The starting design is an antibody Fv modelled against a DUF1801 domain-containing protein from a Euryarchaeota archaeon.

Target: MKNDKFVFLWSQIVELVKLECEGLNIIREQPGDLRIETLEGRPFVTIRIQRRHVGVYLLPLYYHQHLITKYIDELRKGKTTLYFTQNTNVDEVEIRNLIQNCRTMIGRY

Starting heavy chain (HC) and light chain (LC) variable domains: VH: EVKLLESGGGLVQPGGSLKLSCAASGFTFSSYLMNWVRQAPGKGLEWIGEILPGGGLTNYTPSLKDKFIISRDNAKNTLYLQMIKVRSEDTALYYCVRYSDGRFLRMSWGQGTLVTVSA VL: QAVVTQESALTTSPGETVTLTCRSSTGAVTDDNYANWVQEKPDHLFTGLIGGTSNRNPGVPARFSGSLIGDKAALTITGAQTEDEAIYFCALYLDFRYVFGGGTKLTVL

Backbone model:
């Protein structure tokens, strides 16, 4: 089983997300597993390598679905989870914009 | 000290267009969701819409979304409202509004800029 | 479609306690509606008073307080003063946007 085929994709997404998470608490950072919380200790974003995808879990989206663009909606499974595979076109601007907008909802979830 | 200063109001003919500006200072504008609100003569307040900091994502009162375009220039700390094919009922004071952080959502208001739609 | 309803007018006297209410057509008002109170004085001067149900804006006198009473948001002025004569608007966060009430004209005689 080769998890290394998702390591590059995971690392790419982590770099984009961390650019927008200045001042938040990184509570776990290991290969294939990034977890960031608000300063108040609420989950903000988790990025994990799964068996067949990279999952991005954004708790703000559960409460604020108006932040979801067409591109994000096509990646979404349920309310809070984005699925990335090797076939996913990674739109860096869309991802960074989503994280920036989710930050405006801290304190409202 | 949050300060919001609207400008660009004036007299415009029906069917015309007009672009309003709001100069913002006293906070990191590029990090904040921003809003437009209006008050027609003798009427109450009407929330027009908002614009988020990332990607210019907007949200409007449904009946108004074909009448207005909200935009922002984060480098200039400026919020905009483009008015399209104005009608007499668009005569109003137009206000720029910012919410505070978190669950408080305390409103800071500009002084307003007057738009008069007259033949 | 949501409608926010306020008393159209109330009369009070200096030193009296008066409570203004704010009702939603969509259901009970809760802290998740982030009730907001705004004062309008001549000539069309708007000042934010209360956000997030009960949080006074900086510089707002302590006689102004916000709360939830039953199914409604409420603004209470404890010890009304003649300068409190104004129009008071509430706004409720409903379906991802603020909806303003029609305003209450408060007369202080």
């Amino acid at each position: 089983m080769k998890n290394d085929k998702f390591v590059f994709l995971w690392s790419q997404i982590v770099e984009l997300v961390k650019l927008e998470c200045e001042g938040l608490n990184i509570i776990r950072e290991q290969p294939g597993d990034l977890r960031i919380e608000t300063l108040e200790g609420r989950p903000f974003v988790t990025i994990r390598i799964q068996r067949r995808h990279v999952g991005v879990y954004l708790l703000p989206l559960y409460y604020h679905q108006h932040l979801i663009t067409k591109y994000i909606d096509e990646l979404r499974k349920g309310k809070t989870t984005l699925y990335f595979t090797q076939n996913t076109n990674v739109d860096e601007v869309e991802i960074r914009n989503l994280i920036q907008n989710c930050r405006t909802m801290i304190g409202r979830y | 000290e949050v300060k919001l200063l609207e400008s660009g109001g004036g007299l415009v003919q029906p069917g015309g267009s007009l672009k309003l500006s709001c100069a913002a200072s006293g906070f990191t504008f590029s990090s904040y969701l921003m809003n437009w609100v209006r008050q027609a003569p003798g009427k109450g307040l009407e929330w027009i819409g908002e614009i988020l900091p990332g990607g210019g994502l907007t949200n409007y009162t449904p009946s108004l979304k074909d009448k207005f375009i909200i935009s922002r220039d984060n480098a200039k700390n400026t919020l905009y409202l483009q008015m399209i094919k104005v009608r007499s009922e668009d005569t109003a004071l137009y206000y720029c509004v910012r919410y505070s952080d978190g669950r408080f959502l305390r409103m800071s208001w500009g002084q307003g800029t007057l738009v008069t739609v007259s033949a | 479609q949501a409608v926010v309803t306020q008393e159209s007018a109330l009369t009070t006297s200096p030193g009296e306690t008066v409570t203004l209410t704010c009702r939603s057509s969509t259901g009970a008002v809760t802290d998740d509606n982030y009730a907001n109170w705004v004062q309008e004085k001549p000539d069309h001067l708007f000042t934010g008073l209360i956000g997030g149900t009960s949080n006074r804006n900086p510089g707002v006198p302590a006689r102004f307080s916000g709360s939830l009473i039953g199914d409604k948001a409420a603004l209470t002025i404890t010890g009304a003063q003649t300068e409190d004569e104004a129009i008071y608007f509430c706004a409720l966060y409903l379906d991802f946007r603020y909806v303003f009430g029609g305003g209450t004209k408060l007369t202080v005689l």

Numbering is sequential along each chain, and residues without an HC or LC label are the target's. Every structure and every rise or fall in binding is computed, with no measurement to confirm it.

CDR-H2 lies against a target helix: HC Pro53 packs on Gln100 and Thr104, while the backbones of HC Gly54 and Gly55 hydrogen-bond to Asn101 and Asn97, respectively. HC Leu52 and Leu57 cover Leu67. HC Leu105 and LC Tyr34 rest against Arg108 in a target loop, and LC Phe96 meets His64 and His66.

## Mutant 1: CDR-H2 and CDR-L1

HC P53I with LC Y34W gives much lower predicted affinity than the starting design. The swaps alter side chains that pack on Gln100, Thr104 and Arg108, and no reliable pose emerges. Either could be responsible.

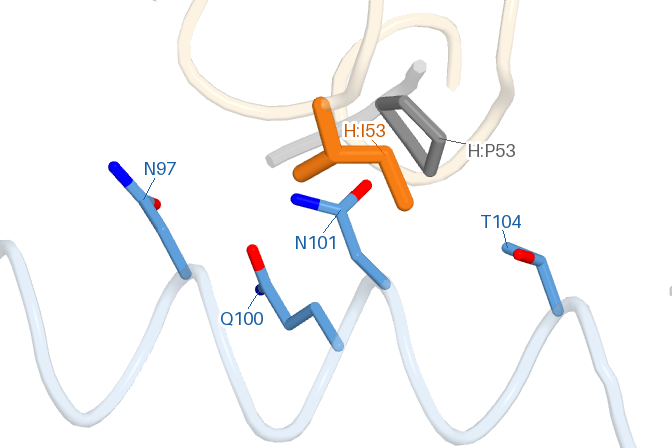
HC P53I near Asn97, Gln100, Asn101 and Thr104, with the old side chain gray, the new one orange and target residues blue. In every panel, a dashed line is a polar contact in that particular model; only those that persist from model to model count as bonds in the text.

## Mutant 2: CDR-H1, CDR-H3 and CDR-L3

With HC S31Y, HC R103Y and LC Y93L, predicted affinity decreases sharply. The original residues graze Thr104, pack on Gly107 and brush His66, respectively. The mutant cannot be placed with confidence, leaving the cause unresolved.

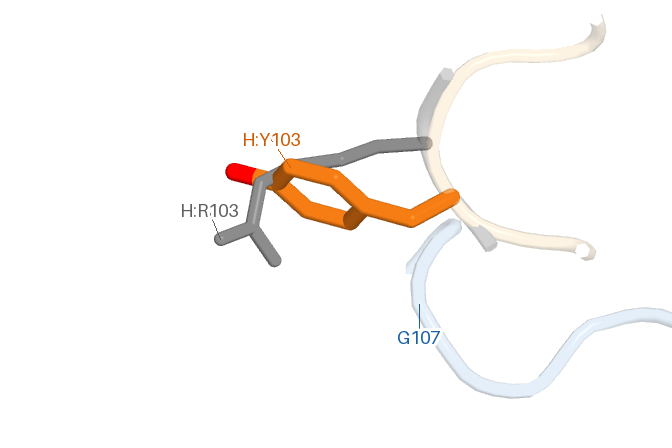
HC R103Y near Gly107, with the mutant superposed on the earlier pose.

## Mutant 3: CDR-H3 and CDR-L1

Pairing HC R103S with LC D32N increases predicted affinity. HC Arg103 packs on Gly107, whereas serine only skims Gly107 and Glu40; LC position 32 has no stable contact either way. Removing a positive charge near Arg108 might help, but the swaps are not separated. This mutant becomes the incumbent, the best so far and the base for further swaps.

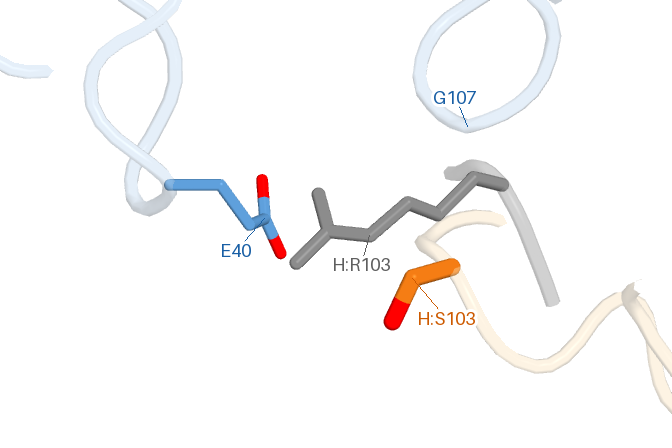
HC R103S near Glu40 and Gly107, with the old binder superposed on the new pose.

## Mutant 4: HC position 33

HC L33P raises predicted affinity and is carried forward. Leucine and proline both pack on Thr104, so the contacts do not explain the gain. Proline may stiffen CDR-H1 in a useful shape.

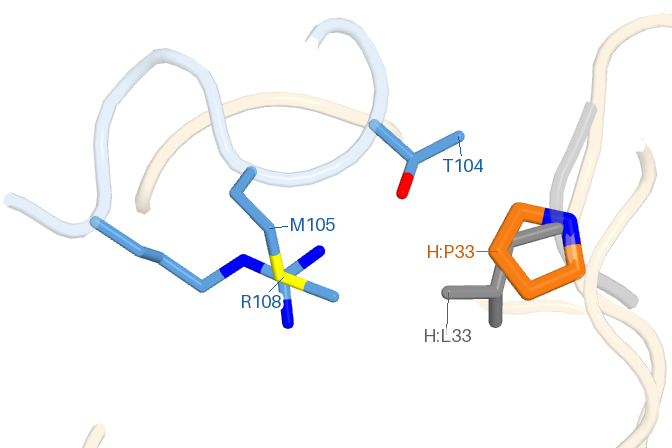
HC L33P near Thr104, Met105 and Arg108.

## Mutant 5: HC position 54

Predicted affinity is far lower with HC G54Q. Glutamine keeps the backbone bond to Asn101, packs on Asn97 and Gln100, and hydrogen-bonds to Gln100. However, HC Ser30 and Pro53 lose their hold on Gln100, and HC Gly55 its bond to Asn97. A side chain here probably disturbs the loop's close fit to the helix.

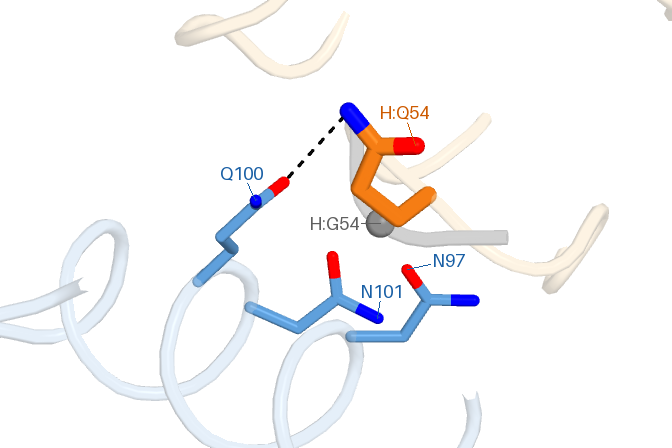
HC G54Q near Asn97, Gln100 and Asn101.

## Mutant 6: HC position 99

HC Y99E decreases predicted affinity. The tyrosine has no lasting target contact, while glutamate forms a salt bridge with Arg108. The cost of stripping water from the charges, or of losing aromatic support within CDR-H3, may outweigh that attraction.

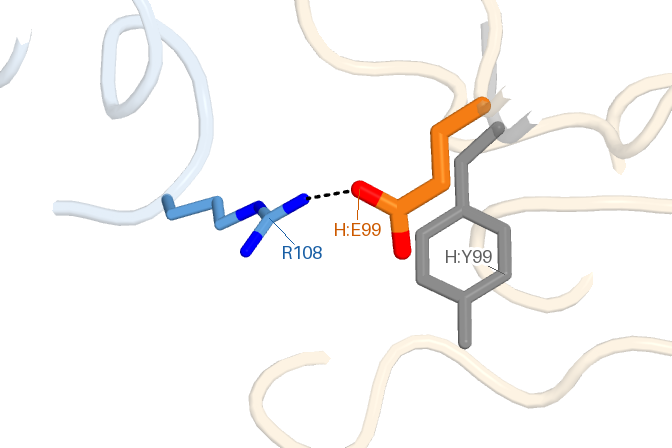
HC Y99E near Arg108.

## Mutant 7: HC position 53

Under HC P53T, predicted affinity falls steeply. Threonine hydrogen-bonds to Gln100 and Asn101, and HC Leu57 gains Thr69. Yet proline's packing on Thr104 disappears, along with the backbone bonds from HC Ser30, Gly54 and Gly55. The proline ring likely holds the turn in register with the helix.

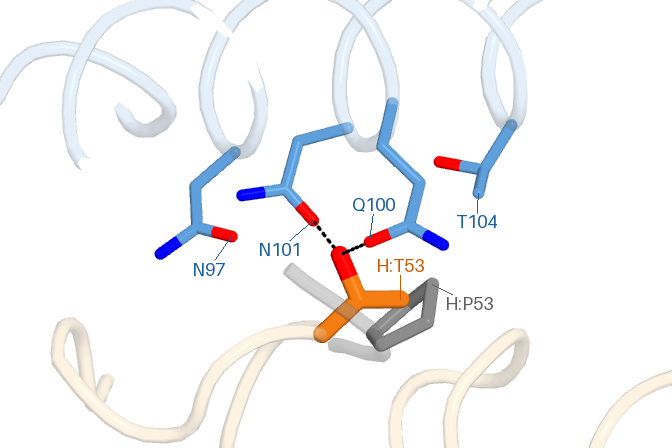
HC P53T near Asn97, Gln100, Asn101 and Thr104.

## Mutant 8: CDR-H1, CDR-H2 and CDR-L3

HC S31K, HC L52M and LC Y98W together give higher predicted affinity, making a new incumbent. HC Leu52 by this stage packs only on Asn101; flexible, nonpolar methionine also reaches Leu67, although HC Pro53 leaves Gln100. HC position 31 still just grazes Thr104, and LC position 98 makes no steady contact. Methionine is a plausible contributor, but is not tested alone.

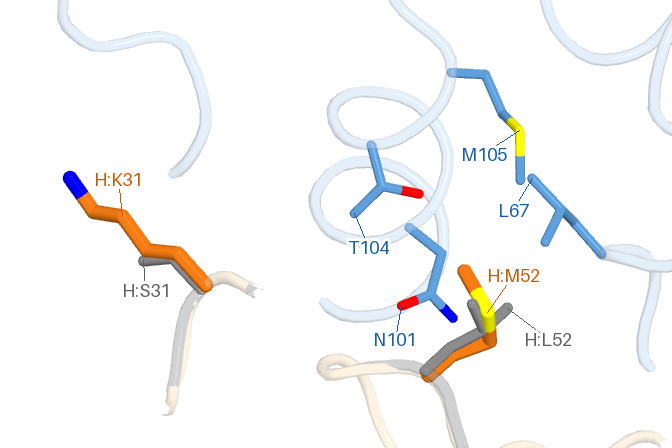
HC L52M and S31K near Leu67, Asn101, Thr104 and Met105.

## Mutant 9: CDR-H1 and CDR-L3

Combining HC K31L with LC F96L leaves predicted affinity much lower. No dependable pose results. HC Lys31 scarcely reaches Thr104, whereas LC Phe96 packs on His64 and His66, making loss of its aromatic ring the likelier cause.

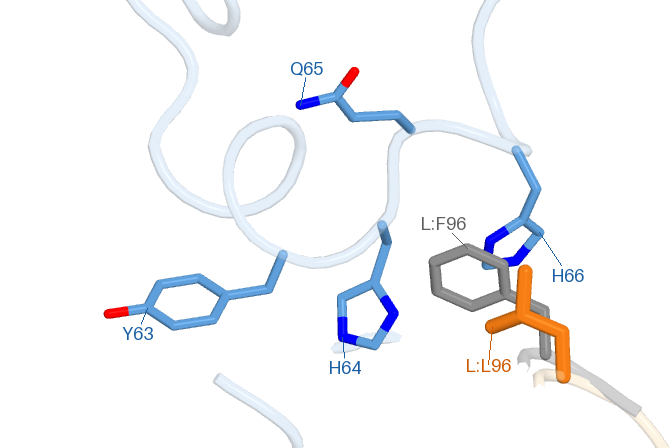
LC F96L near Tyr63, His64, Gln65 and His66.

## Mutant 10: CDR-H2, CDR-H3 and CDR-L3

Predicted affinity decreases with HC N59H, HC S103Y and LC F96K. Both heavy-chain positions go from glancing contact to packing and hydrogen bonding, HC His59 with His66 and HC Tyr103 chiefly with Glu40. LC Lys96 bonds to the Tyr63 backbone but gives up His64, and HC Met52 loses Leu67. The new polar contacts may not repay the lost packing.

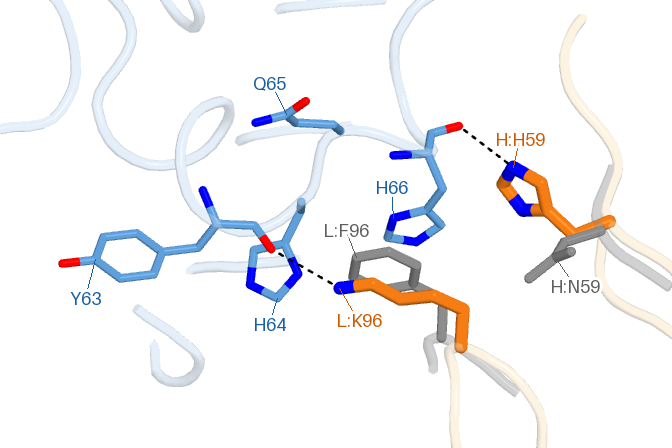
LC F96K and HC N59H near Tyr63, His64, Gln65 and His66.

## Mutant 11: CDR-H2 and CDR-L3

HC L57Q plus LC Y93G brings a large decrease in predicted affinity. One swap makes a nonpolar partner of Leu67 polar; the other removes a ring bordering His66 and Arg108. The pose becomes uncertain, and either swap could account for it.

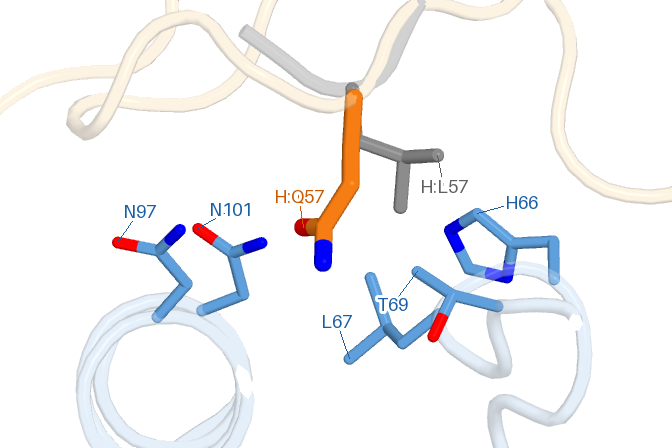
HC L57Q near His66, Leu67 and Thr69, with the mutant superposed on the earlier pose.

## Mutant 12: CDR-H3 and CDR-L1

For HC G102I, HC S103N and LC Y34D, predicted affinity is far below the incumbent's. HC Ile102 packs on Ile106 where glycine only brushes it, and HC Asn103 drifts out of contact. LC Asp34 trades tyrosine's packing on Arg108 for a salt bridge. HC Leu105 leaves Arg108 and HC Gly55 loses Asn97, suggesting disruption across the interface.

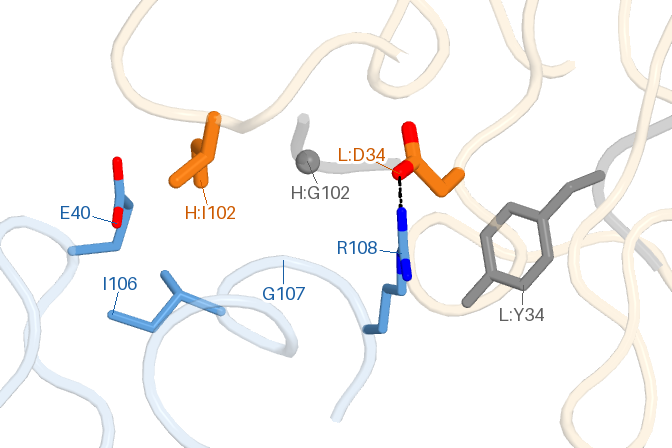
HC G102I and LC Y34D near Glu40, Ile106, Gly107 and Arg108.

## Mutant 13: CDR-H2, CDR-H3 and CDR-L1

The swaps HC G54S, HC S103T and LC Y34L lower predicted affinity greatly. HC Thr103 stays peripheral, LC Leu34 still packs on Arg108, and HC Glu50 gains a salt bridge there. HC Ser54 packs on Asn97, but the backbone bonds to Asn101 and Asn97 vanish. Even a small side chain may crowd this turn, though the other swaps could contribute.

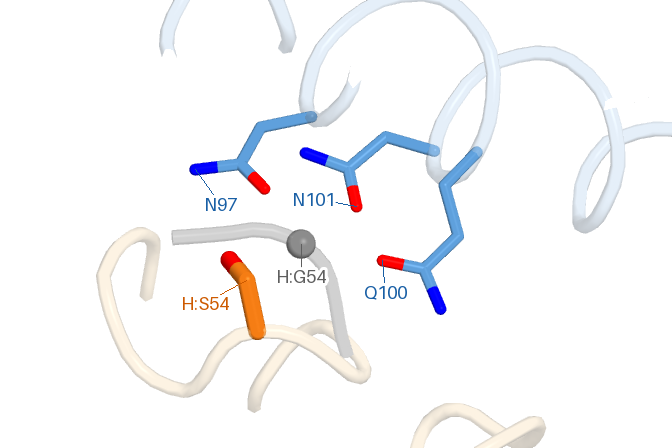
HC G54S near Asn97, Gln100 and Asn101.

## Mutant 14: LC position 93

LC Y93T alone makes predicted affinity much lower. The tyrosine only brushes His66 and Arg108, yet no convincing pose survives its replacement, just as in the leucine and glycine mutants. Its ring may brace neighboring loops.

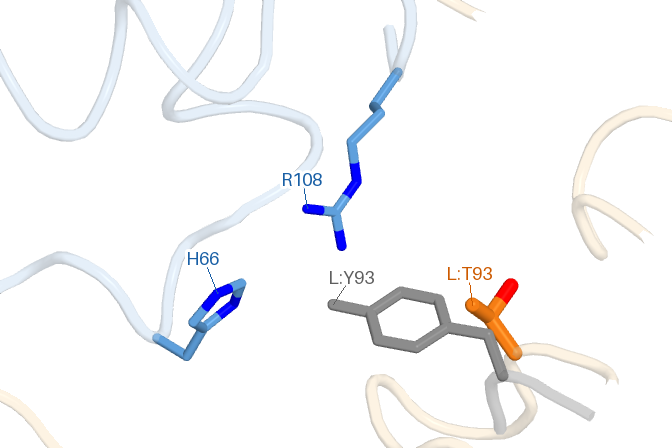
LC Y93T near His66 and Arg108.

## Mutant 15: CDR-H2, CDR-H3 and CDR-L3

With HC G54I, HC L105Q and LC F96P, predicted affinity plunges. The swaps simultaneously alter partners of Asn101, Arg108 and the His64/His66 pair. Without a trustworthy pose, their effects cannot be told apart.

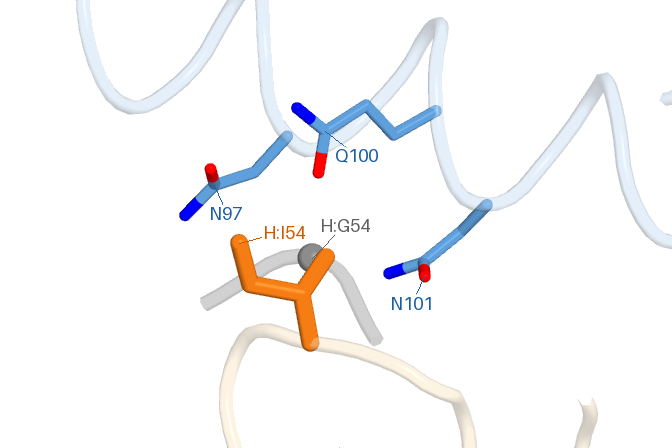
HC G54I near Asn97, Gln100 and Asn101.

## Mutant 16: LC position 34

LC Y34R decreases predicted affinity severely. Tyrosine packs on Arg108, whereas the new arginine packs on Gly107 and bonds to its backbone. HC Glu50 gains a salt bridge with Arg108, but HC Gly54 and Gly55 lose their backbone bonds and LC Phe96 leaves His66. As the tryptophan, aspartate and leucine mutants also suggest, tyrosine's particular shape may help seat the whole Fv.

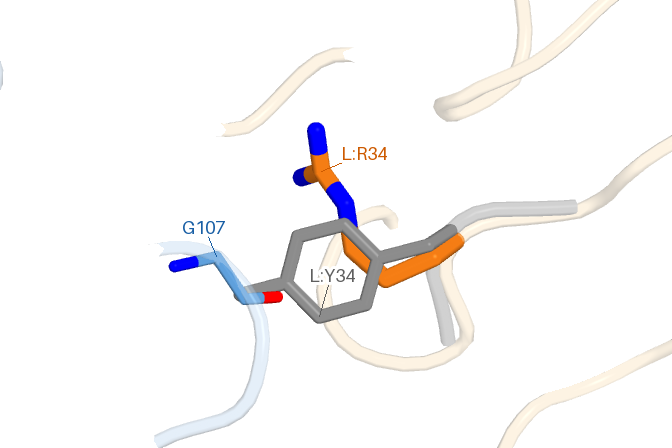
LC Y34R near Gly107, with the old binder superposed on the new pose.

## What the target wants

Mutant 8 is the best design overall, with a confidently modelled interface and predicted affinity far higher than the start's. It carries HC S31K, L33P, L52M and R103S, with LC D32N and Y98W.

Final sequence: VH: EVKLLESGGGLVQPGGSLKLSCAASGFTFSKYPMNWVRQAPGKGLEWIGEIMPGGGLTNYTPSLKDKFIISRDNAKNTLYLQMIKVRSEDTALYYCVRYSDGSFLRMSWGQGTLVTVSA VL: QAVVTQESALTTSPGETVTLTCRSSTGAVTDNNYANWVQEKPDHLFTGLIGGTSNRNPGVPARFSGSLIGDKAALTITGAQTEDEAIYFCALYLDFRWVFGGGTKLTVL

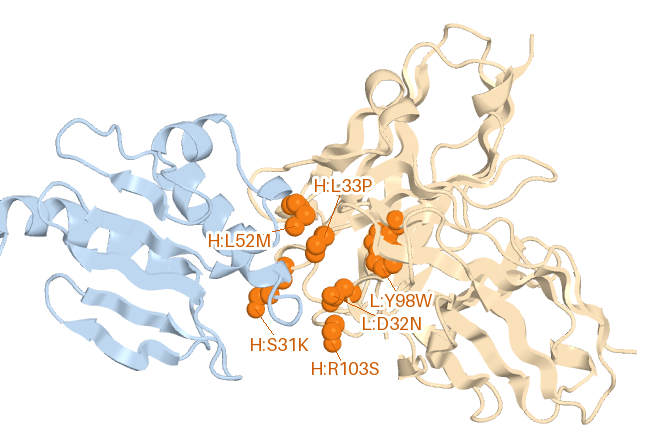
The final complex, with the target pale blue, the binder pale orange and side chains that differ from the start as orange spheres.

The predictions favor a compact CDR-H2 turn, with HC Pro53 on Thr104 and HC Gly54 and Gly55 bringing backbone to Asn101 and Asn97. Nonpolar side chains surround it: HC Pro33 on Thr104, and HC Met52 and Leu57 on Leu67.

Elsewhere they favor LC Tyr34 and HC Leu105 packed against Arg108, and aromatic LC Phe96 against His64 and His66, although the last two are only swapped in combinations. LC Tyr93 and HC Tyr99 are worth keeping despite little direct contact, and a small serine suffices at HC position 103.

The predictions disfavor side chains at HC position 54, replacement of HC Pro53, and salt bridges to Arg108 bought by sacrificing a tyrosine. New polar contacts do not compensate in any mutant that loses the CDR-H2 backbone's grip on the helix.